A tyrosine on a strand, flanked by hydrophobic side chains and a glutamate-bearing loop, marks this site on thioredoxin domain-containing protein 8 isoform X3, from Diprotodontia. The binder is a nanobody, numbered sequentially rather than by an antibody scheme. All structures are computed, and each outcome comes from comparing predicted interfaces, not from measurement.

Target: MQSIKNMREFENFLKNAGSKLVVVDFSAKWCGPCKRIGPVVHEMAMRYENVVFANVDVDVAAEVACSCQVKAMPTFQMYKESRKVNEYIEWEQPGGY

Starting binder, the first parent sequence: EVQLVESGGGLVQAGGSLGLSCSASGLTFIIFLMGWYRQAPGKQREFVARISIGGLTNYADTVKGRFTISRDNAKNTVYLQMNSLKPEDTAVYYCSSSTLPGETYWGQGTLVTVSS

Here is the predicted structure of the unmutated complex.
């Protein structure tokens, strides 16, 4: 699993993924749900040859989290060809999807 | 492409219990959300329950305390345990899953009939 530390690493990771789906896990060490859920998503992503996975610790790479407009944790953002194509936020959302 | 196969539907008396399951197969995608909807004759399809990959659950008010959703991520399988069933729970129950932007997959449905 690639750990992204700054915007340059983030941009390079997206560029180097080519046509693969990129799953970015935005997390923090103090985030209990992040510790439980991140490994599950990573393991599932490893089952797919056309999927690559990266982690962003929002305390280490705050500029990346801010630039990606991360509001809650854990947040998973999916990218194709350096464009965000989906976002999943593991947060209680009554009536929402 | 994800294929959803439901099972567990049938006839049950009011006050009884029934367990539904739904297995996802096909193309290899991460399934972040799995859930259940139902449609009674002459009514619109309504939300019943959903569960996230991390185990976060949501229920329709009409089923809270009676229905329990769970999932097995290794098997991509979602379950719905229905207790204290009422005649108004009679419907075709549909499994759903969401993987990528705008992609929601539906099963063929399984009929649940609750007799009084």
């Amino acid at each position: 699993m690639q750990s992204i530390k700054n915007m340059r690493e983030f941009e390079n990771f997206l560029k180097n993924a080519g046509s693969k789906l990129v799953v970015v896990d935005f997390s923090a060490k103090w985030c209990g749900p992040c510790k439980r859920i991140g490994p599950v998503v990573h393991e599932m992503a490893m089952r797919y040859e056309n999927v690559v996975f990266a982690n962003v610790d929002v305390d280490v790479a705050a500029e990346v989290a801010c630039s990606c407009q991360v509001k809650a944790m854990p947040t998973f953002q999916m990218y194709k060809e350096s464009r965000k194509v989906n976002e999943y936020i593991e947060w209680e959302q009554p009536g929402g999807y | 492409e994800v294929q959803l196969v439901e099972s567990g539907g049938g006839l049950v008396q009011a006050g009884g219990s029934l367990g539904l399951s739904c297995s996802a197969s096909g193309l290899t995608f991460i399934i972040f959300l799995m859930g259940w909807y139902r449609q009674a004759p002459g009514k619109q399809r309504e939300f019943v329950a959903r569960i996230s990959i991390g185990g976060l659950t949501n229920y329709a008010d009409t089923v809270k305390g009676r229905f329990t959703i769970s999932r097995d991520n290794a098997k991509n399988t979602v379950y719905l345990q229905m207790n204290s069933l009422k005649p108004e729970d009679t419907a075709v129950y549909y499994c759903s899953s969401s993987t990528l932007p705008g992609e929601t997959y539906w099963g063929q449905g399984t009929l649940v009939t609750v007799s009084s």

## Trial 1: S52V

The binder's Ser52, in CDR2, hydrogen-bonds to the target's Glu90. Would S52V hurt binding?

Yes, it is predicted to hurt. No reliable pose emerges, possibly because valine cannot donate that hydrogen bond. The parent sequence stays.

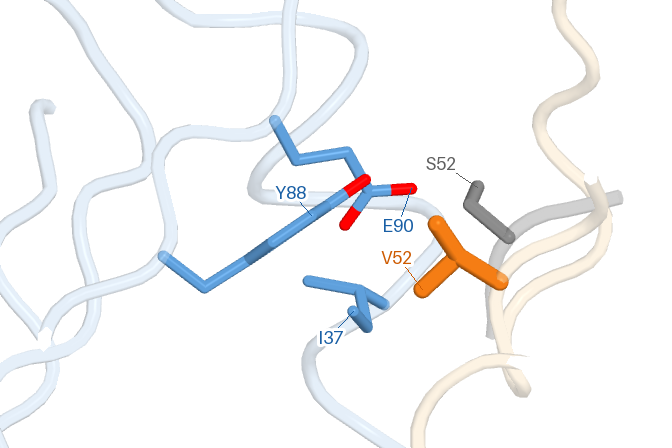
S52V near Tyr88 and Glu90, with the old side chain gray, the new one orange and target residues blue. In every panel, a dashed line is a polar contact in that particular model; the text counts only contacts that most of the models share.

## Trial 2: I53V, L100Y

The binder's Ile53 (CDR2) rests on the target's helical Val40, Val41 and Met44, and its Leu100 (CDR3) on Leu21. Do I53V and L100Y gain or lose affinity?

Neither; predicted affinity is about unchanged. Val53 moves to the target's Ile37 and Tyr100 to Asn86, perhaps trading old contacts for comparable ones. Neither edit is kept.

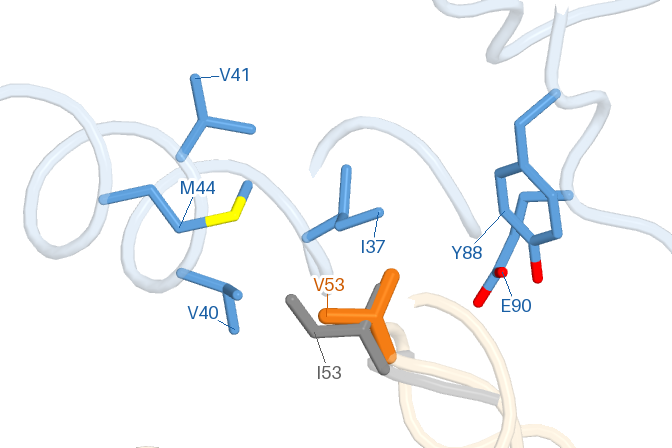
I53V near the target's Ile37, Val40, Val41 and Met44.

## Trial 3: R50N, S98M

The binder's Arg50 (CDR2) and Ser98 (CDR3) have no consistent target partner. Do R50N and S98M weaken the interaction?

Yes, the modelled interaction weakens, and the pose is uncertain. Contacts offer no explanation, though either residue might support the binder's loops. Both edits are dropped.

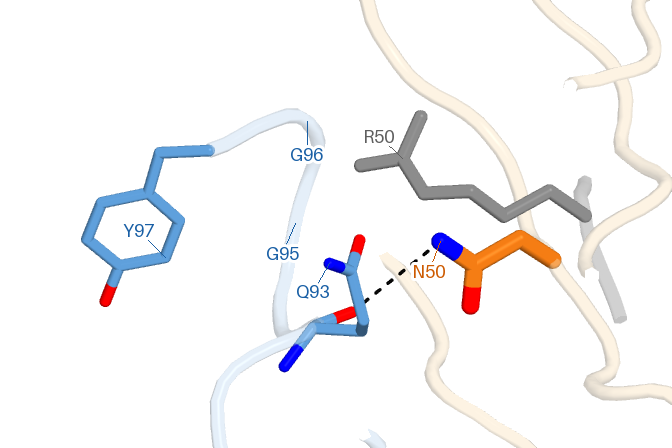
R50N near the target's Gln93 and Tyr97.

## Trial 4: T28I, P101E

The binder's Thr28 (CDR1) leans on the target's Tyr48, and its Pro101 (CDR3) on Val85 and Asn86. Should T28I with P101E count as a gain of binding?

Yes, a gain is predicted, and both edits enter the parent sequence. Glu101 lies against the target's Leu21, while the backbones of Ile28 and Leu100 hydrogen-bond to Tyr48 and Asn86, respectively. Removing proline may let CDR3 settle against the strand, but neither edit is tested alone.

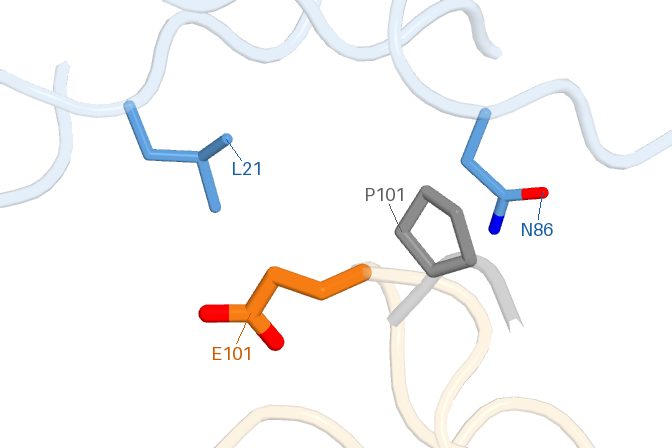
P101E near the target's Leu21 and Asn86, with the old binder overlaid on the new pose.

## Trial 5: I53V, T57Q

The binder's Ile53 now touches the target's Ile37, Val40 and Met44; Thr57, also in CDR2, has no regular partner. Would I53V and T57Q hurt binding?

No, little effect is expected. Val53 retains only Val40, and Gln57 finds no partner. Shortening position 53 again seems tolerable, but the parent sequence stays.

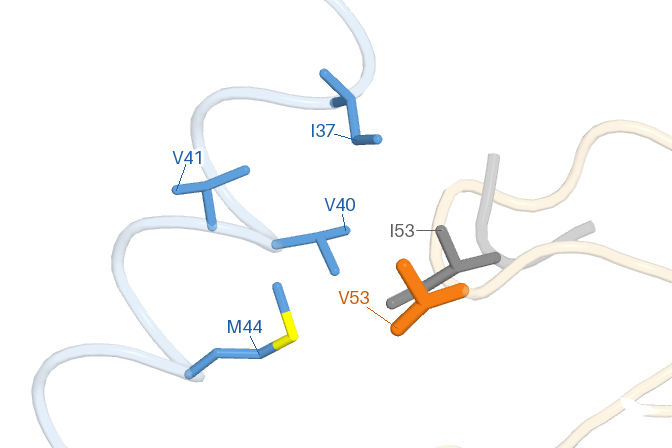
I53V near the target's Ile37, Val40 and Met44.

## Trial 6: G102L

The binder's Gly102, in CDR3, grazes the target's Asn86. Does G102L gain or lose affinity?

Neither, by prediction. Leu102 makes no lasting contact, and the pose shifts. New contacts from the binder's Asn73 and Ala74 may offset those lost by Ile30 and Glu101. The edit is not kept.

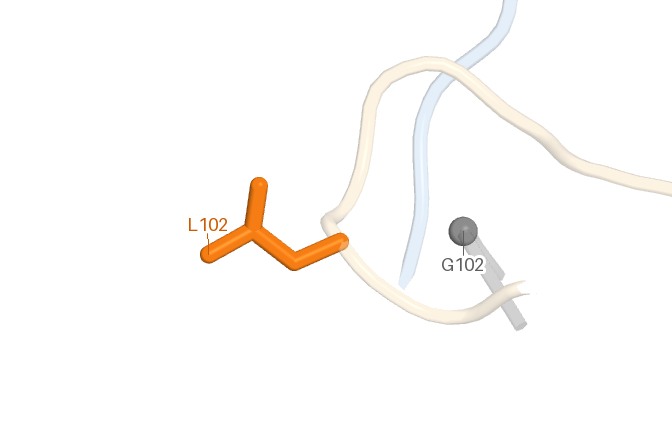
G102L, with the old binder overlaid on the new pose and no target residue close enough to draw.

## Trial 7: F29H, L100Q

The binder's Phe29 (CDR1) brushes the target's Tyr48; its Leu100 touches Leu21 and Met78 and bonds through its backbone to Asn86. Do F29H and L100Q weaken the interaction?

No, the computed interaction is essentially unaffected. His29 makes a backbone hydrogen bond to Tyr48. Gln100 loses Met78 but keeps Leu21 and the Asn86 bond, which may cushion the switch to a polar side chain. The parent sequence stands.

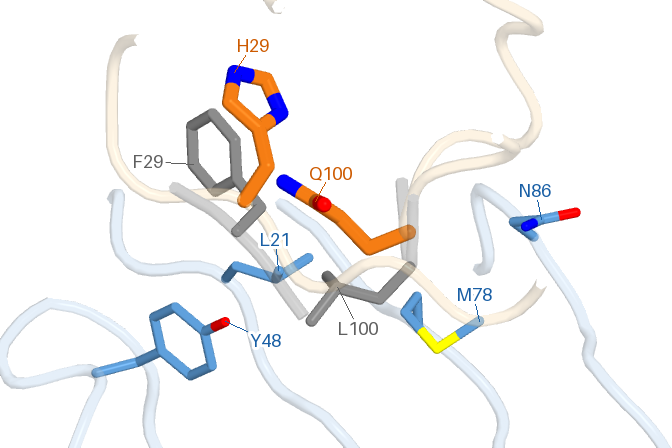
L100Q and F29H with the target's Leu21, Tyr48, Met78 and Asn86.

## Trial 8: L33I, T57A, G102D

The binder's Leu33 (CDR1) sits on the target's Tyr88, its Thr57 lacks a partner, and its Gly102 skims Asn86. Are L33I, T57A and G102D a gain of binding?

No, they are predicted to lose binding and are discarded. Ile33 still meets Tyr88, Ala57 remains unpartnered and Asp102 presses on Asn86. These contacts do not explain the loss.

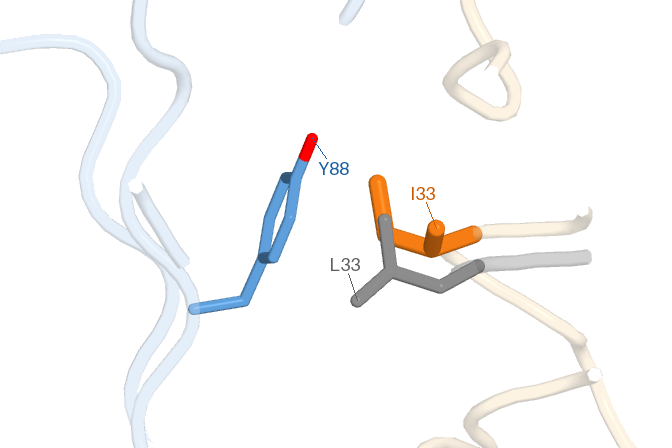
L33I beside the target's Tyr88.

## Trial 9: S52N

The binder's Ser52 still hydrogen-bonds to the target's Glu90. Would S52N hurt binding?

No, it is predicted to help, and it joins the parent sequence. Asn52 keeps the bond and also packs against Glu90. The binder's Arg50 reaches the target's Trp91, and its Thr99 gains a backbone hydrogen bond to Tyr88, though Phe32 and Leu56 shed some contacts. Unlike valine, the amide probably adds bulk while still satisfying the carboxylate.

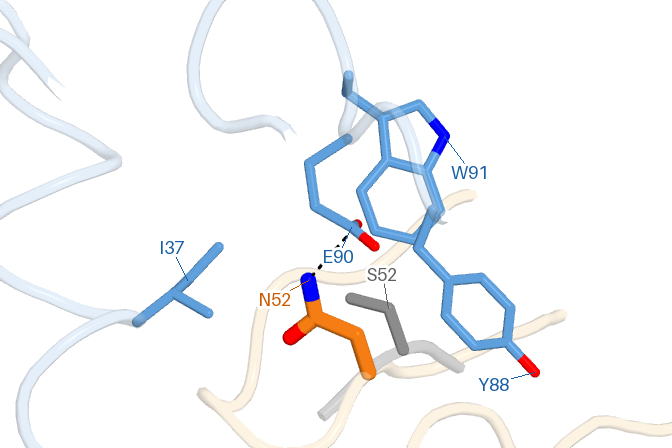
S52N near the target's Tyr88, Glu90 and Trp91.

## Trial 10: F32Q

The binder's Phe32, in CDR1, nestles against the target's Phe76, Tyr88 and Glu90. Does F32Q gain or lose affinity?

It loses a great deal of predicted affinity and is dropped. Gln32 holds only Tyr88. A flexible, polar side chain probably cannot replace a broad ring among aromatic neighbors.

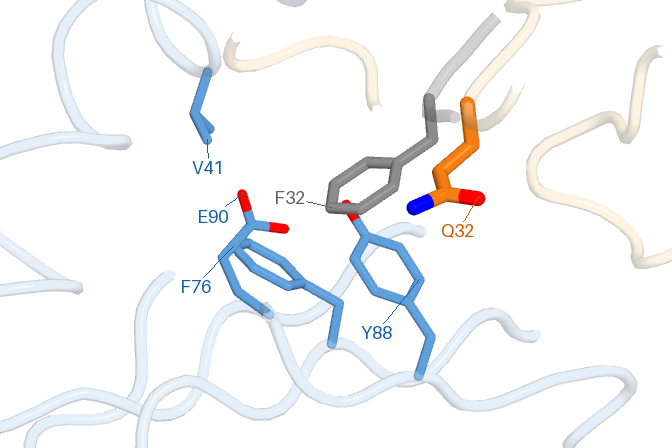
F32Q near the target's Phe76, Tyr88 and Glu90.

## Trial 11: F29Y, F32L, G102D

The binder's Phe32 touches the target's Phe76, Tyr88 and Glu90, while its Phe29 grazes Tyr48 and its Gly102 grazes Asn86 and Tyr88. Do F29Y, F32L and G102D weaken the interaction?

Yes, the modelled interaction weakens sharply, so none is kept. Tyr29 hydrogen-bonds to the target's Asn50 and Asp102 meets Asn86, but Leu32 retains only Tyr88, and Thr99 loses its backbone bond. The echo of F32Q suggests that hydrophobicity alone is insufficient at position 32, although the other edits may contribute.

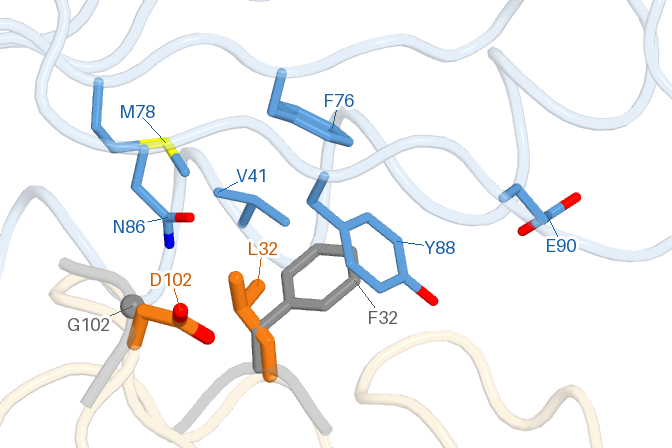
F32L and G102D near the target's Phe76, Asn86, Tyr88 and Glu90.

## Trial 12: F29S, I53M, N58L

The binder's Phe29 skims the target's Tyr48, its Ile53 touches Val40 and Met44, and its Asn58 (CDR2) rests on Trp91. Should F29S, I53M and N58L count as a gain of binding?

Yes, the prediction improves, and all three enter the parent sequence. Ser29 and Leu58 have no stable contacts, while Met53 spans Val40, Val41 and Met44. Arg50 trades Trp91 for a salt bridge with Glu90, as Glu101 loses one with the target's Lys80. Methionine's reach and the new bridge are plausible causes, but no edit is isolated.

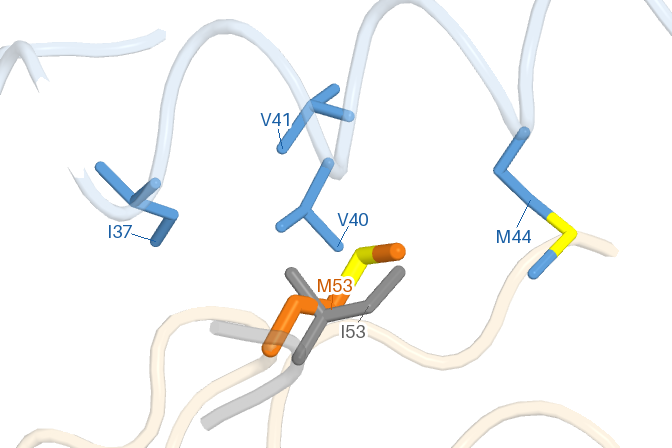
I53M near the target's Val40, Val41 and Met44.

## Trial 13: F32V, L100M

The binder's Phe32 now contacts the target's Ile37 as well as Phe76, Tyr88 and Glu90; its Leu100 touches Leu21, Met78 and Asn86. Would F32V and L100M hurt binding?

Yes, they are expected to hurt badly and are discarded. Val32 keeps only Tyr88, the pose shifts and the Arg50 bridge breaks. Met100 reaches the target's Val23, Val41 and Phe76, but apparently cannot compensate for the missing ring.

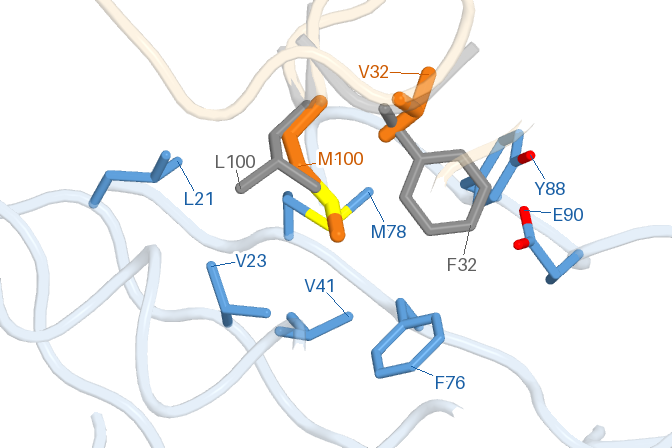
L100M and F32V near the target's Val23, Val41, Phe76 and Tyr88.

## Trial 14: L33F, L58F, E101D

The binder's Leu33 touches the target's Tyr88, its Glu101 touches Leu21, and its Leu58 has no fixed partner. Do L33F, L58F and E101D gain or lose affinity?

They lose predicted affinity, so the parent sequence stays. Phe33 keeps Tyr88, Phe58 finds the target's Gln93 and Pro94, and Asp101 adds a salt bridge to Lys80. However, both Phe32 and Arg50 let go of Glu90, which may outweigh those additions.

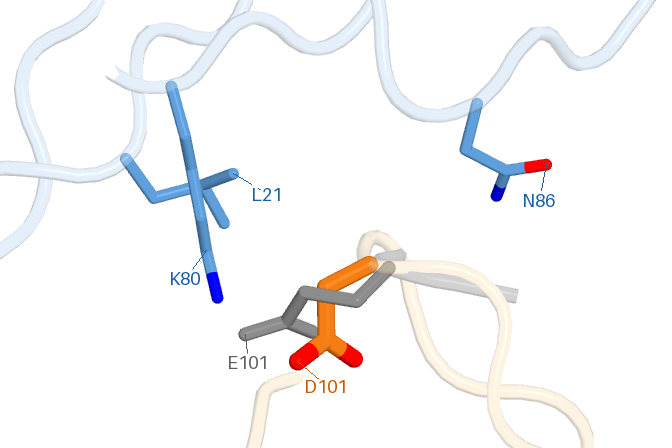
E101D near the target's Leu21, Lys80 and Asn86.

## Trial 15: L58V, T99E, L100I

In CDR3, Thr99 and Leu100 make backbone hydrogen bonds to the target's Tyr88 and Asn86; the binder's Leu58 remains unpartnered. Do L58V, T99E and L100I weaken the interaction?

Yes, greatly, according to the prediction, and none is retained. Val58 reaches the target's Trp91 and Pro94, and Ile100 adds Val23, but Glu99 loses the Tyr88 bond. The pose shifts and the Arg50 bridge disappears, suggesting that extra packing cannot replace these polar links.

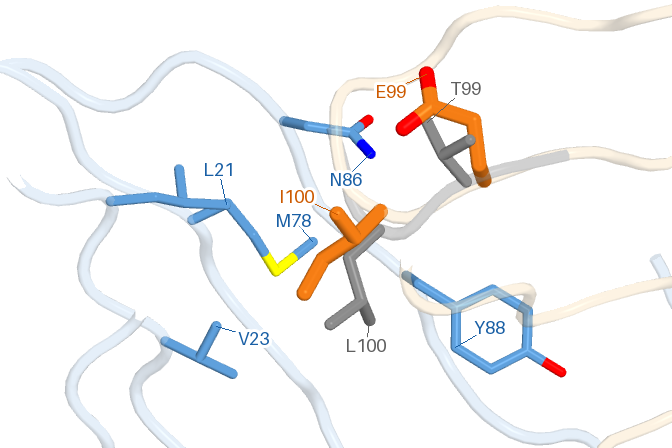
L100I and T99E near the target's Val23, Asn86 and Tyr88.

## Trial 16: G54S, L56N, T57Y

In CDR2, Gly54 brushes the target's Ile37, Leu56 lies on Glu90, and Thr57 has no steady partner. Are G54S, L56N and T57Y a gain of binding?

No, a large loss is predicted, and they are dropped. Ser54 meets Ile37, Asn56 hydrogen-bonds to the target's Trp91 backbone, and Tyr57 finds no partner. Leu33 leaves Tyr88, Asn52 leaves Ile37 and the Arg50 bridge breaks, perhaps because the loop sits differently.

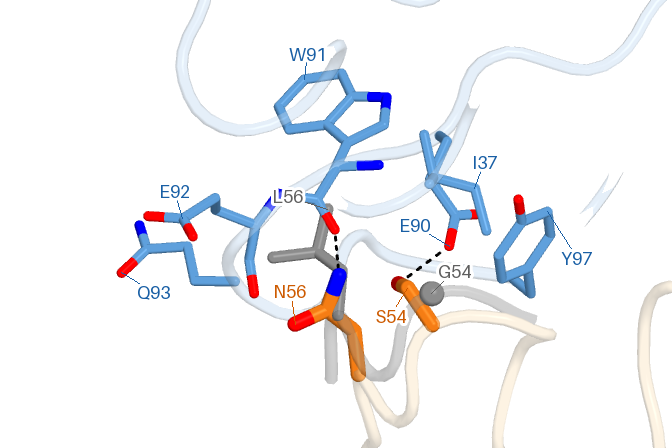
L56N and G54S near the target's Ile37, Glu90 and Trp91.

## What the target wants

The best design comes from trial 12 and carries T28I, F29S, S52N, I53M, N58L and P101E. It is predicted to bind far better than the start, with moderate confidence in the modelled interface.

Final binder: EVQLVESGGGLVQAGGSLGLSCSASGLISIIFLMGWYRQAPGKQREFVARINMGGLTLYADTVKGRFTISRDNAKNTVYLQMNSLKPEDTAVYYCSSSTLEGETYWGQGTLVTVSS

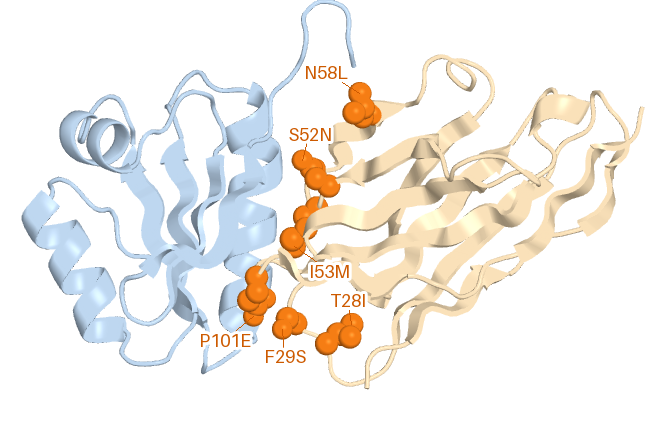
The final complex, with the target pale blue, the binder pale orange and side chains that differ from the start as orange spheres.

Above all, the predictions favor phenylalanine at binder position 32, against the target's Phe76 and Tyr88. Around the target's Glu90, they favor a hydrogen-bonding asparagine at 52, with Arg50 supplying a positive charge and Leu56 alongside.

Hydrophobic side chains suit the target's helix, with Ile30 on Met44 and Ala45 and Met53 across Val40, Val41 and Met44. Leu33 covers the target's Tyr88, while the binder's Thr99 and Leu100 hold Tyr88 and Asn86 through backbone hydrogen bonds. The side chain at 100 appears more forgiving.

The predictions argue against smaller or polar replacements for Phe32, valine at 52, and combinations that gain peripheral contacts while giving up the links to Glu90 or Tyr88.